Tuning an antibody against a fish DUF4939 domain

How can one antibody satisfy a surface that mixes opposite charges, small polar loop residues and greasy helical side chains? Charges need partners, polar groups need hydrogen bonds to replace the water they give up, and hydrocarbon needs a close fit. This site, on a DUF4939 domain-containing protein from Cyprinoidei, poses all three problems.

Target sequence: MARPASFSGEAALCSGFLLQCSLYLEMQPHLFVTDRAKVSFIISLLSGRALQWAEALWTAQSPQIHSLEGFVKHFREVFGQSTTE

Starting antibody Fv: VH: QVQLVQSGAEVKKPGASVKVSCKASGYVSEYDFFSWVRQAPGQGIEWMGWIFLKGGITNYAQKVQGRVTMTTDRSTSTAYMDLRSLRSDDTAVYYCARDGDDDDSSSSKDYYMAVWGQGTTVTVSS VL: DVVMTQSPLSLPVTLGQPASISCRSSQSLQDSSGNNFLNWFQQRPGQSPRRLIYKASNRASGVPDRFSGSGSGTDFTLKISRVEAEDVGFYYCMQALRVPDTFGGGTKVEIK

Predicted structure:
């Protein structure tokens, strides 16, 4: 399976990016054993403001990077499209 | 259209603090990044940091780390930059800038410093 | 830090003639998808900066089509096809791929 394309913060692409990451991780469970490894993989695909945001969290050892679920939830809040109405 | 209006000029002595405000007119998304930069007289532009409105995540330039605090007040659509322990080489025009679109036609959030404030002159002298 | 080097530092031009400003980065500004995180700003005398170009080649809203950006990786160019009197001022490139955001030293454009 091809690696997902990079993500730089465009809201319309956020859900598709996260889906591609999820599928890539599921196809290779023995390479991505821990949530930290999975979060590290997602961060490795970020660029622009998305990368800068993630670097701030990583450097601070923020609680949001300790679980895949927590990280993805915050990622969607930051970069996802506002739910319309 | 969004406009950024900054607080007025300040004259300070070494060792003092200054807090510059940046008020957005119009609607400001909670998902925007506000950047602060400064420009010393006759010099180029120096990045100081940014703050992401949601969650208050900040990133500061190493040169000012420990002396700067950036905050926001969403109820007034205002961003603040507080610089402490002022030195004469902090004399500069301070600008805020907002990331995001300068119009409403695109949903992209990767536009860097699309809208700028008018600048706030801070003079540090004895 | 990513170092941004602009040339020339001073650019006297004749009205109606083209102008070209170079910006070079110490690291590639291109991501794995081919986007280049290089921006250009104009600062007219006595005014705050104004964004001209984002992501190397895209004109910002309201910017005249005489301004164009090109380049990739580490080498970028801002061109003004026909300089007008209102184009006088300083021009800055900025990278926004890596923290901290860093600016070039600026290029002063003036009418000779």
């Amino acid at each position: 399976m091809a690696r997902p394309a990079s993500f730089s913060g465009e809201a319309a692409l956020c859900s598709g990016f996260l889906l591609q990451c999820s599928l890539y991780l599921e196809m290779q469970p023995h390479l991505f054993v821990t949530d930290r490894a999975k979060v590290s993989f997602i961060i490795s695909l970020l660029s622009g403001r998305a990368l800068q945001w993630a670097e701030a969290l990583w450097t601070a050892q923020s609680p949001q990077i300790h679980s895949l679920e927590g990280f993805v939830k915050h990622f969607r809040e930051v970069f996802g499209q506002s739910t319309t109405e | 259209q969004v406009q950024l209006v900054q607080s007025g000029a300040e004259v300070k002595k070494p060792g003092a603090s200054v807090k510059v405000s940046c008020k957005a007119s119009g609607y400001v998304s909670e998902y925007d990044f506000f950047s602060w930069v400064r420009q010393a007289p006759g010099q180029g532009i120096e990045w100081m940091g940014w703050i992401f409105l949601k969650g208050g995540i900040t990133n500061y330039a190493q040169k000012v780390q420990g002396r700067v605090t950036m905050t926001t007040d969403r109820s007034t659509s205002t961003a603040y930059m507080d610089l402490r322990s002022l030195r004469s080489d902090d004399t500069a025009v301070y600008y805020c800038a907002r990331d995001g679109d300068d119009d409403d036609s695109s949903s992209s959030k990767d536009y860097y410093m699309a809208v700028w404030g008018q600048g706030t002159t801070v003079t540090v002298s004895s | 830090d990513v170092v941004m080097t602009q040339s020339p530092l001073s650019l006297p031009v004749t009205l109606g003639q083209p102008a070209s400003i170079s910006c070079r980065s110490s690291q590639s500004l291109q991501d794995s998808s081919g986007n280049n995180f290089l921006n250009w700003f104009q600062q007219r005398p006595g005014q705050s900066p104004r964004r001209l170009i984002y992501k190397a080649s895209n004109r910002a809203s309201g910017v005249p089509d005489r301004f164009s950006g090109s380049g990739s990786g580490t080498d970028f160019t801002l061109k003004i096809s026909r300089v007008e009197a209102e184009d006088v001022g300083f021009y800055y490139c900025m990278q926004a791929l890596r923290v901290p955001d860093t600016f070039g030293g600026g290029t002063k454009v003036e009418i000779k």

Residues are numbered sequentially along each chain, not by an antibody scheme. All structures and effects here are computed, and none is measured by experiment. Each round mutates the baseline, meaning the best design so far.

1. Briefly, what does heavy S107G + light K55F do to binding? It is predicted to impair it greatly. Heavy S107 only grazes target A11, as light K55 does target S8, yet the variant cannot be placed reliably on the target. Such faint contacts do not explain the loss.

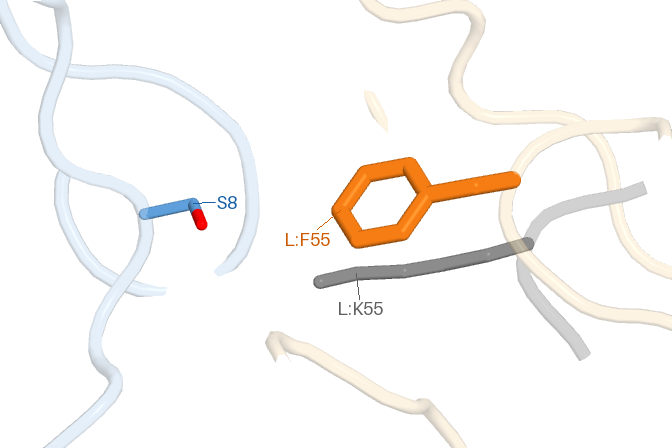
Light K55F beside target S8, with the old side chain gray, the new one orange and target residues blue, as in all close-ups. Dashes in these pictures mark polar contacts in a single prediction; the description keeps to bonds found in a majority of the models.

2. How does light F37H change binding? It boosts predicted binding greatly and becomes the baseline. The phenylalanine in CDR-L1 lies against target S8, S47 and G48, whereas histidine just brushes S8. Light D31 loses its hydrogen bonds to target S6 and S47, and heavy Y112 its bond to the target R49 backbone. In exchange, heavy W50, F52 and S108 gain contact with target R49, W53 and E10, respectively. The smaller, more polar ring may let the heavy chain settle better.

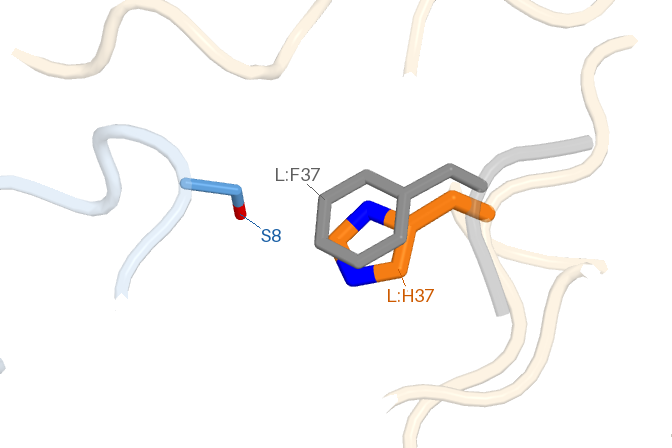
Light F37H near target S8, with the old binder laid onto the new pose.

3. Does heavy F33Q + heavy K109Y + light D101Y weaken or strengthen the grip? It weakens the modelled grip severely, leaving no trustworthy pose. In the baseline, heavy F33 rests against target R49 and W53, heavy K109 meets target G9 and F79, and light D101 forms a salt bridge with target R49. Losing both a ring and a countercharge around that arginine is a plausible cause.

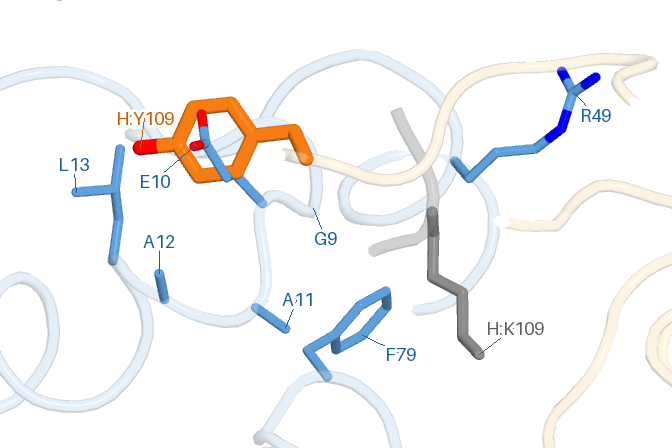
Heavy K109Y near target G9, R49 and F79, with the variant laid onto the earlier pose.

4. Would heavy F33I + heavy I57T lose grip? Yes, its predicted grip loosens sharply, and no dependable complex emerges. Isoleucine lacks the flat face that heavy F33 offers target R49 and W53. Threonine puts a hydroxyl where heavy I57 skims the nonpolar target W53, A56 and L57. Either could be responsible.

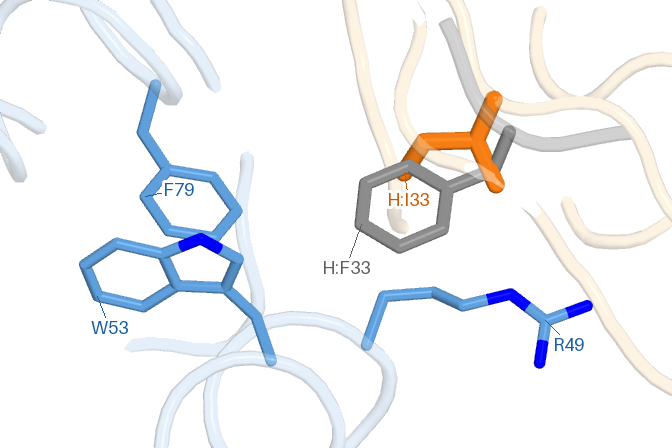
Heavy F33I beside target R49, W53 and F79.

5. Is heavy F52V + heavy D110E + light K55P a better binder than the baseline? No, it is predicted to be poorer. Valine scarcely reaches target W53 and gives up the phenylalanine's contact with target V78. Glutamate keeps the hydrogen bond to target S8 but still sits near the like charge of target E10. Proline removes the salt bridge that light K55 now makes with E10, probably leaving that repulsion less well offset.

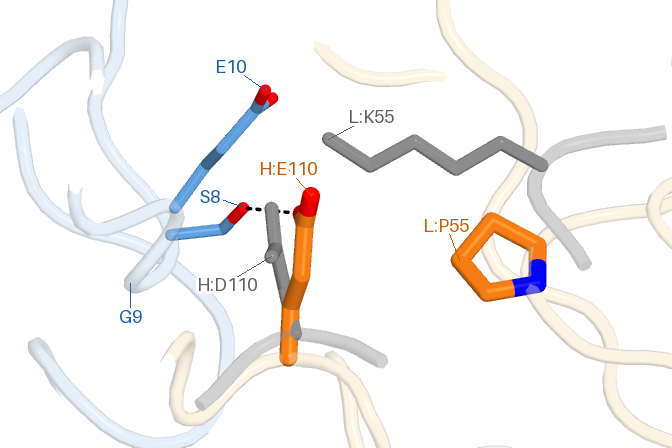
Heavy D110E and light K55P near target S8, G9 and E10.

6. With heavy S107I + heavy D110T, does binding drop? Yes, it drops steeply in the prediction, and the placement becomes uncertain. Heavy S107 hydrogen-bonds to target S82, which an isoleucine side chain cannot do. Heavy D110 bonds to target S8 and the E10 backbone, and threonine may be unable to match it.

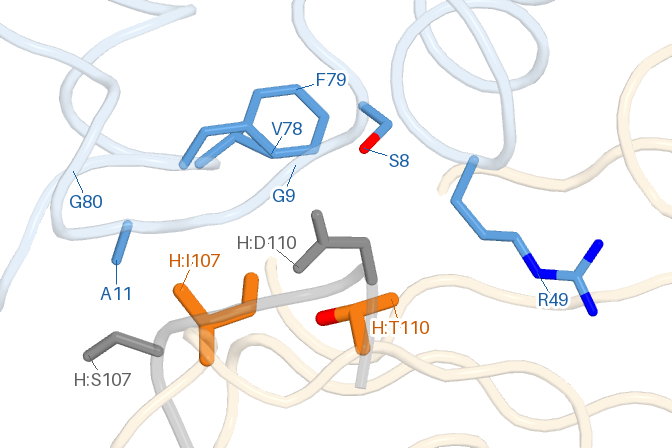
Heavy S107I and heavy D110T, with target residues including S8, G9 and A11.

7. What about heavy D99G + heavy D110E? Predicted binding is badly impaired, with no credible pose. Glycine deletes the salt bridge from heavy D99 to target R49, while glutamate lengthens the acid beside target S8 and E10. Since round 5 keeps a pose with D110E, the missing bridge is the likelier cause, though it is not tested alone.

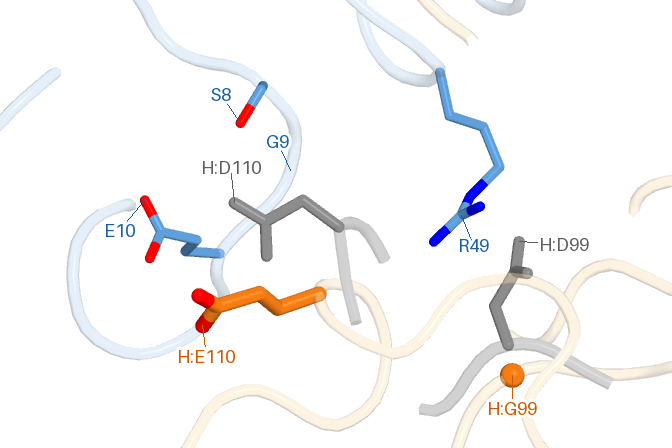
Heavy D110E and heavy D99G near target S8, G9, E10 and R49.

8. How does heavy F52D + light D101Y affect binding? It erodes computed binding heavily, and the pose moves. Aspartate hydrogen-bonds to target W53 but gives up the ring's packing against W53 and V78. Tyrosine bonds to target R49 and Q52 but supplies no countercharge. Heavy S35 and W50 also let go of R49, so the new hydrogen bonds appear to be poor compensation.

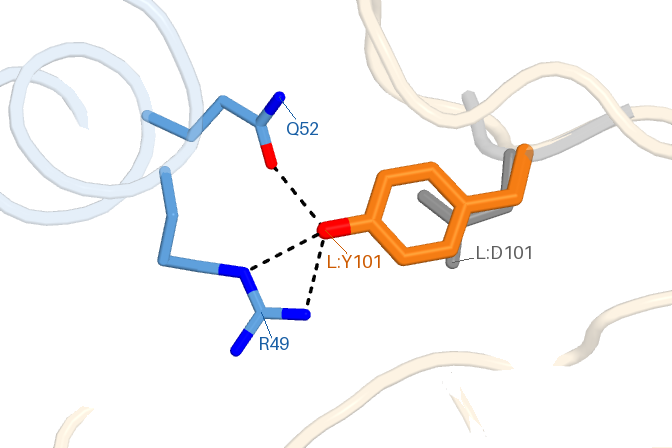
Light D101Y near target R49 and Q52, with the old binder laid onto the new pose.

9. Does heavy S35N + heavy D110S + light L97M weaken or strengthen the hold? It is expected to weaken it. Asparagine preserves the hydrogen bond to target R49. Serine removes the repulsion with target E10, but also the bonds and close fit along target S8, G9 and E10. Methionine keeps the backbone bond to target G48 while losing contact with S47. The lost contacts seem to outweigh any charge relief.

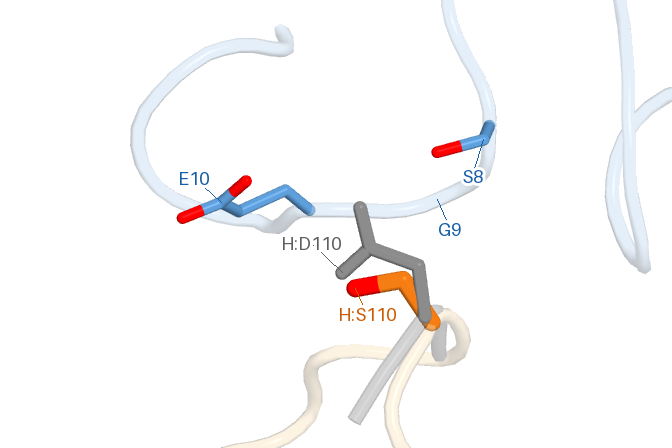
Heavy D110S beside target S8, G9 and E10.

10. Would heavy F52K lose grip? Yes, its modelled grip loosens. Lysine still reaches target V78 but no longer lies against W53. The pose shifts, carrying heavy Y31 from target E77 and V78 toward A11, Q81 and S82. This single mutation suggests that a charge suits this greasy patch poorly.

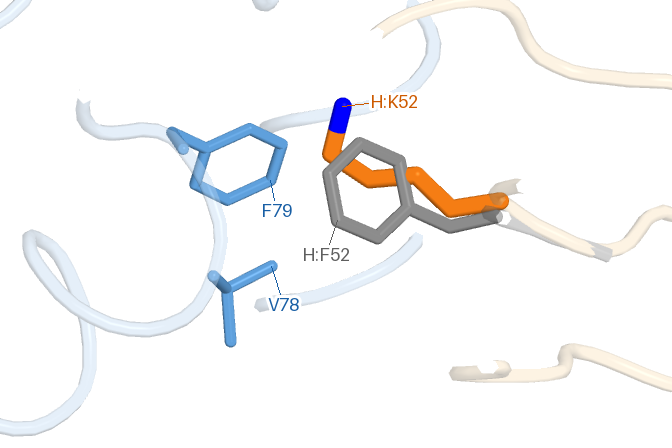
Heavy F52K near target V78 and F79, with the old binder laid onto the new pose.

11. Is heavy I57L a better binder than the baseline? No, the two are predicted to be on par, and the baseline stays. Leucine fits more closely against target A56 and L57, but heavy D110 and Y111 lose hydrogen bonds to target E10. The changes may cancel.

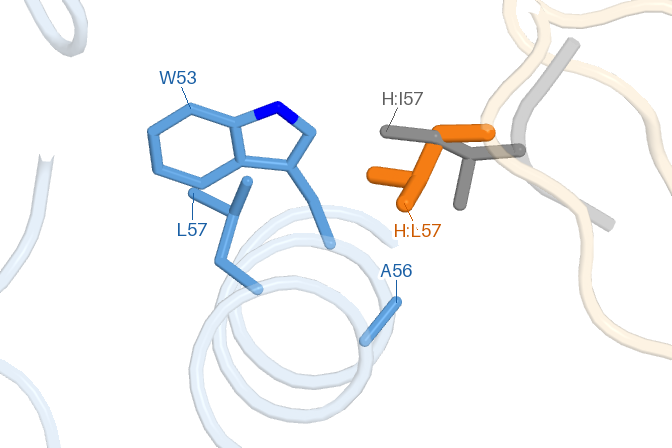
Heavy I57L beside target W53, A56 and L57.

12. Does binding drop with heavy F52D + heavy Y112F? Yes, the computed binding drops. This time the aspartate finds no lasting partner, abandoning target W53 and V78. Phenylalanine keeps the tyrosine's contact with target R49 and adds G48. Charge at heavy 52 is again the suspect, although the lost hydroxyl may contribute.

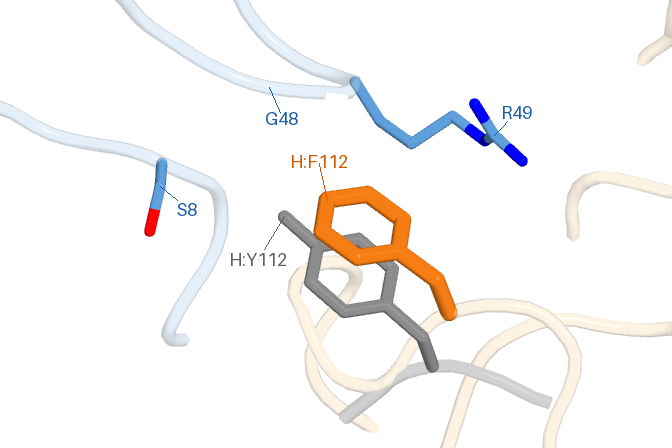
Heavy Y112F beside target S8, G48 and R49.

13. What does heavy K109Y + light A96Q + light V99L do to binding? It is predicted to impair it severely, and no reliable pose is found. Heavy K109 sits against target F79 and shares a backbone bond with G9. Light A96 is just within reach of target G48, R49 and Q52, and light V99 leans on Q52. All three replacements are bulkier, so crowding is possible.

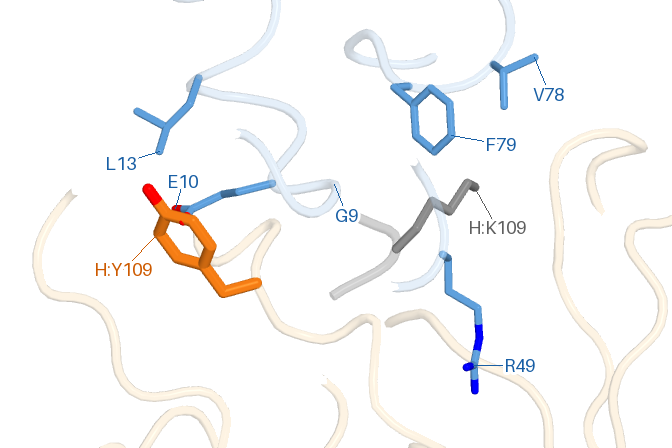
Heavy K109Y near target G9, R49 and F79, with the variant laid onto the earlier pose.

14. How does heavy F52L + heavy I57L change binding? It boosts predicted binding, and both mutations enter the baseline. Heavy L52 touches target W53 and V78 only lightly, but heavy L57 now nestles against target W53, A56 and L57. Heavy F33 gains target V78, heavy W50 gains W53, and light D101 bonds to Q52. Since I57L alone is neutral, F52L makes the difference in this pairing, perhaps by staying nonpolar while giving its neighbors room.

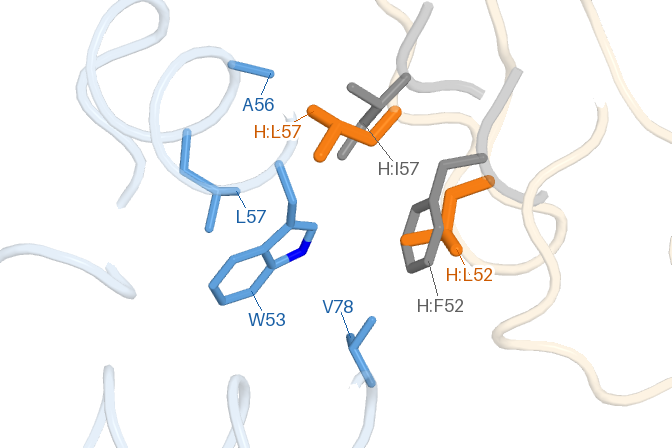
Heavy I57L and heavy F52L beside target W53, A56, L57 and V78.

15. Does heavy T58S + heavy N59T + light P100L weaken or strengthen the grip? It weakens the predicted grip. Before and after, these residues only skirt target Q52 or A56. Light V99 trades its packing against Q52 for a backbone hydrogen bond. The contacts offer no clear explanation.

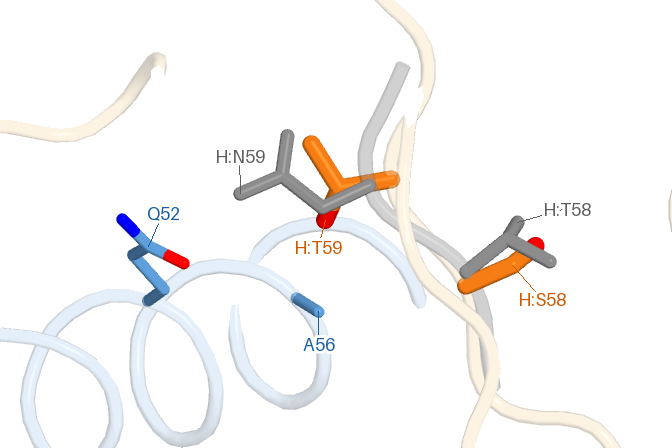
Heavy N59T and heavy T58S near target Q52 and A56.

16. Would heavy W50F lose grip? Yes, its grip is expected to loosen. Tryptophan spans target R49, Q52 and W53 and hydrogen-bonds to Q52, while phenylalanine only rests against Q52. New contacts elsewhere, including a bond from heavy N59 to target E55, apparently cannot replace the broad ring and its NH donor.

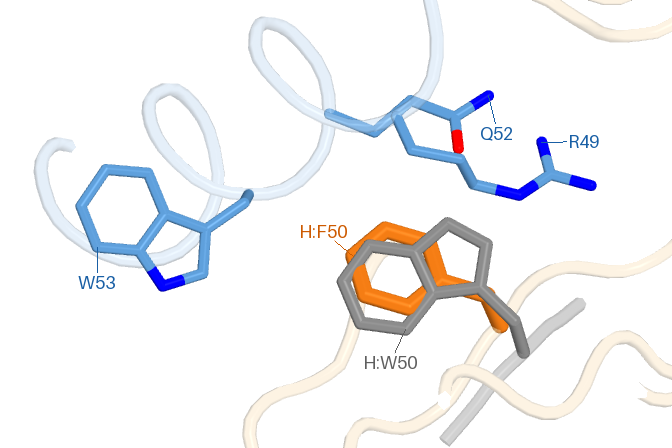
Heavy W50F beside target R49, Q52 and W53.

17. Is heavy A114G + light L97F + light V99N a better binder than the baseline? Yes, it is predicted to be better, and all three mutations carry forward. Heavy 114 makes no lasting target contact either way. Light F97 keeps the leucine's contacts with target S47 and G48. Light N99 gives up target L51 but stays against Q52 and adds a hydrogen bond to E55, while the light A96 backbone bonds to Q52. An amide plausibly suits this polar edge, though no mutation is isolated.

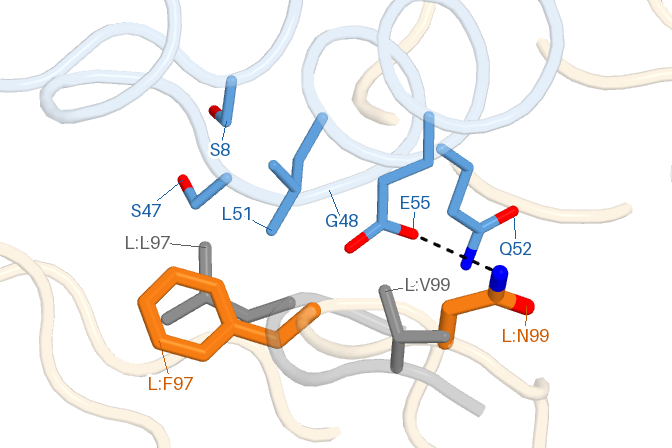
Light L97F and light V99N near target S47, G48, L51, Q52 and E55.

18. With heavy K109S + light H37F + light N99V, does binding drop? Yes, the modelled binding falls steeply, and the baseline stands. Serine bonds to the target G9 backbone but loses the lysine's reach to R49 and F79. Valine forfeits the bond to target E55. Phenylalanine restores the original light-chain contacts around target S6, S8, S47 and G48, while heavy W50 leaves R49. That mirrors round 2, although all three mutations may share the cost.

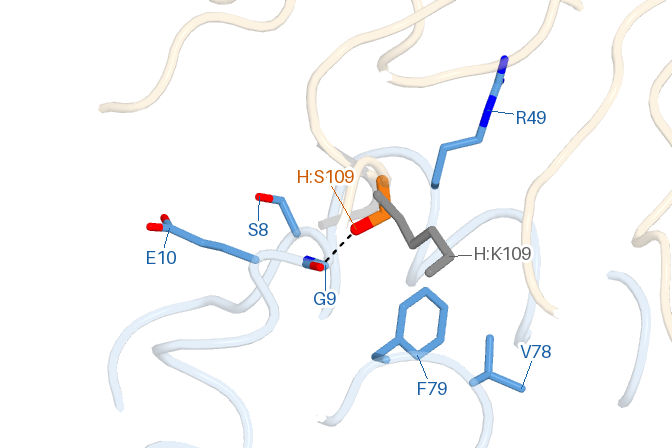
Heavy K109S near target G9, R49 and F79.

The best design overall comes from round 17. It carries heavy F52L + heavy I57L + heavy A114G + light F37H + light L97F + light V99N, and is predicted to bind far better than the start, with a confidently modelled interface.

Final antibody Fv: VH: QVQLVQSGAEVKKPGASVKVSCKASGYVSEYDFFSWVRQAPGQGIEWMGWILLKGGLTNYAQKVQGRVTMTTDRSTSTAYMDLRSLRSDDTAVYYCARDGDDDDSSSSKDYYMGVWGQGTTVTVSS VL: DVVMTQSPLSLPVTLGQPASISCRSSQSLQDSSGNNHLNWFQQRPGQSPRRLIYKASNRASGVPDRFSGSGSGTDFTLKISRVEAEDVGFYYCMQAFRNPDTFGGGTKVEIK

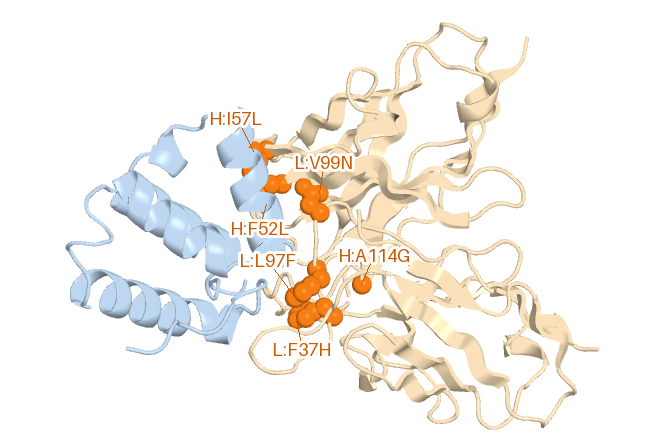
The whole final complex, with the target pale blue, the binder pale orange and side chains that differ from the start as orange spheres.

So what does this target want? The predictions favor surrounding target R49 with acids at heavy 99 and light 101, a hydrogen-bonding side chain at heavy 35, and aromatic rings at heavy 33, 50 and 112. Tryptophan is preferred at heavy 50, where it also serves target Q52 and W53. Leucines paired at heavy 52 and 57 suit the patch formed by target W53, A56, L57 and V78.

Along the target loop from S8 to E10, the predictions favor histidine at light 37 and retaining heavy K109, heavy D110 and the light K55 countercharge. Asparagine at light 99 offers target E55 a partner, though its support comes from combined mutations. The predictions discourage charge at heavy 52 and phenylalanine at light 37 or heavy 50. Every combination that removes an acid from around target R49, or replaces the heavy F33 ring, is also predicted to fare much worse.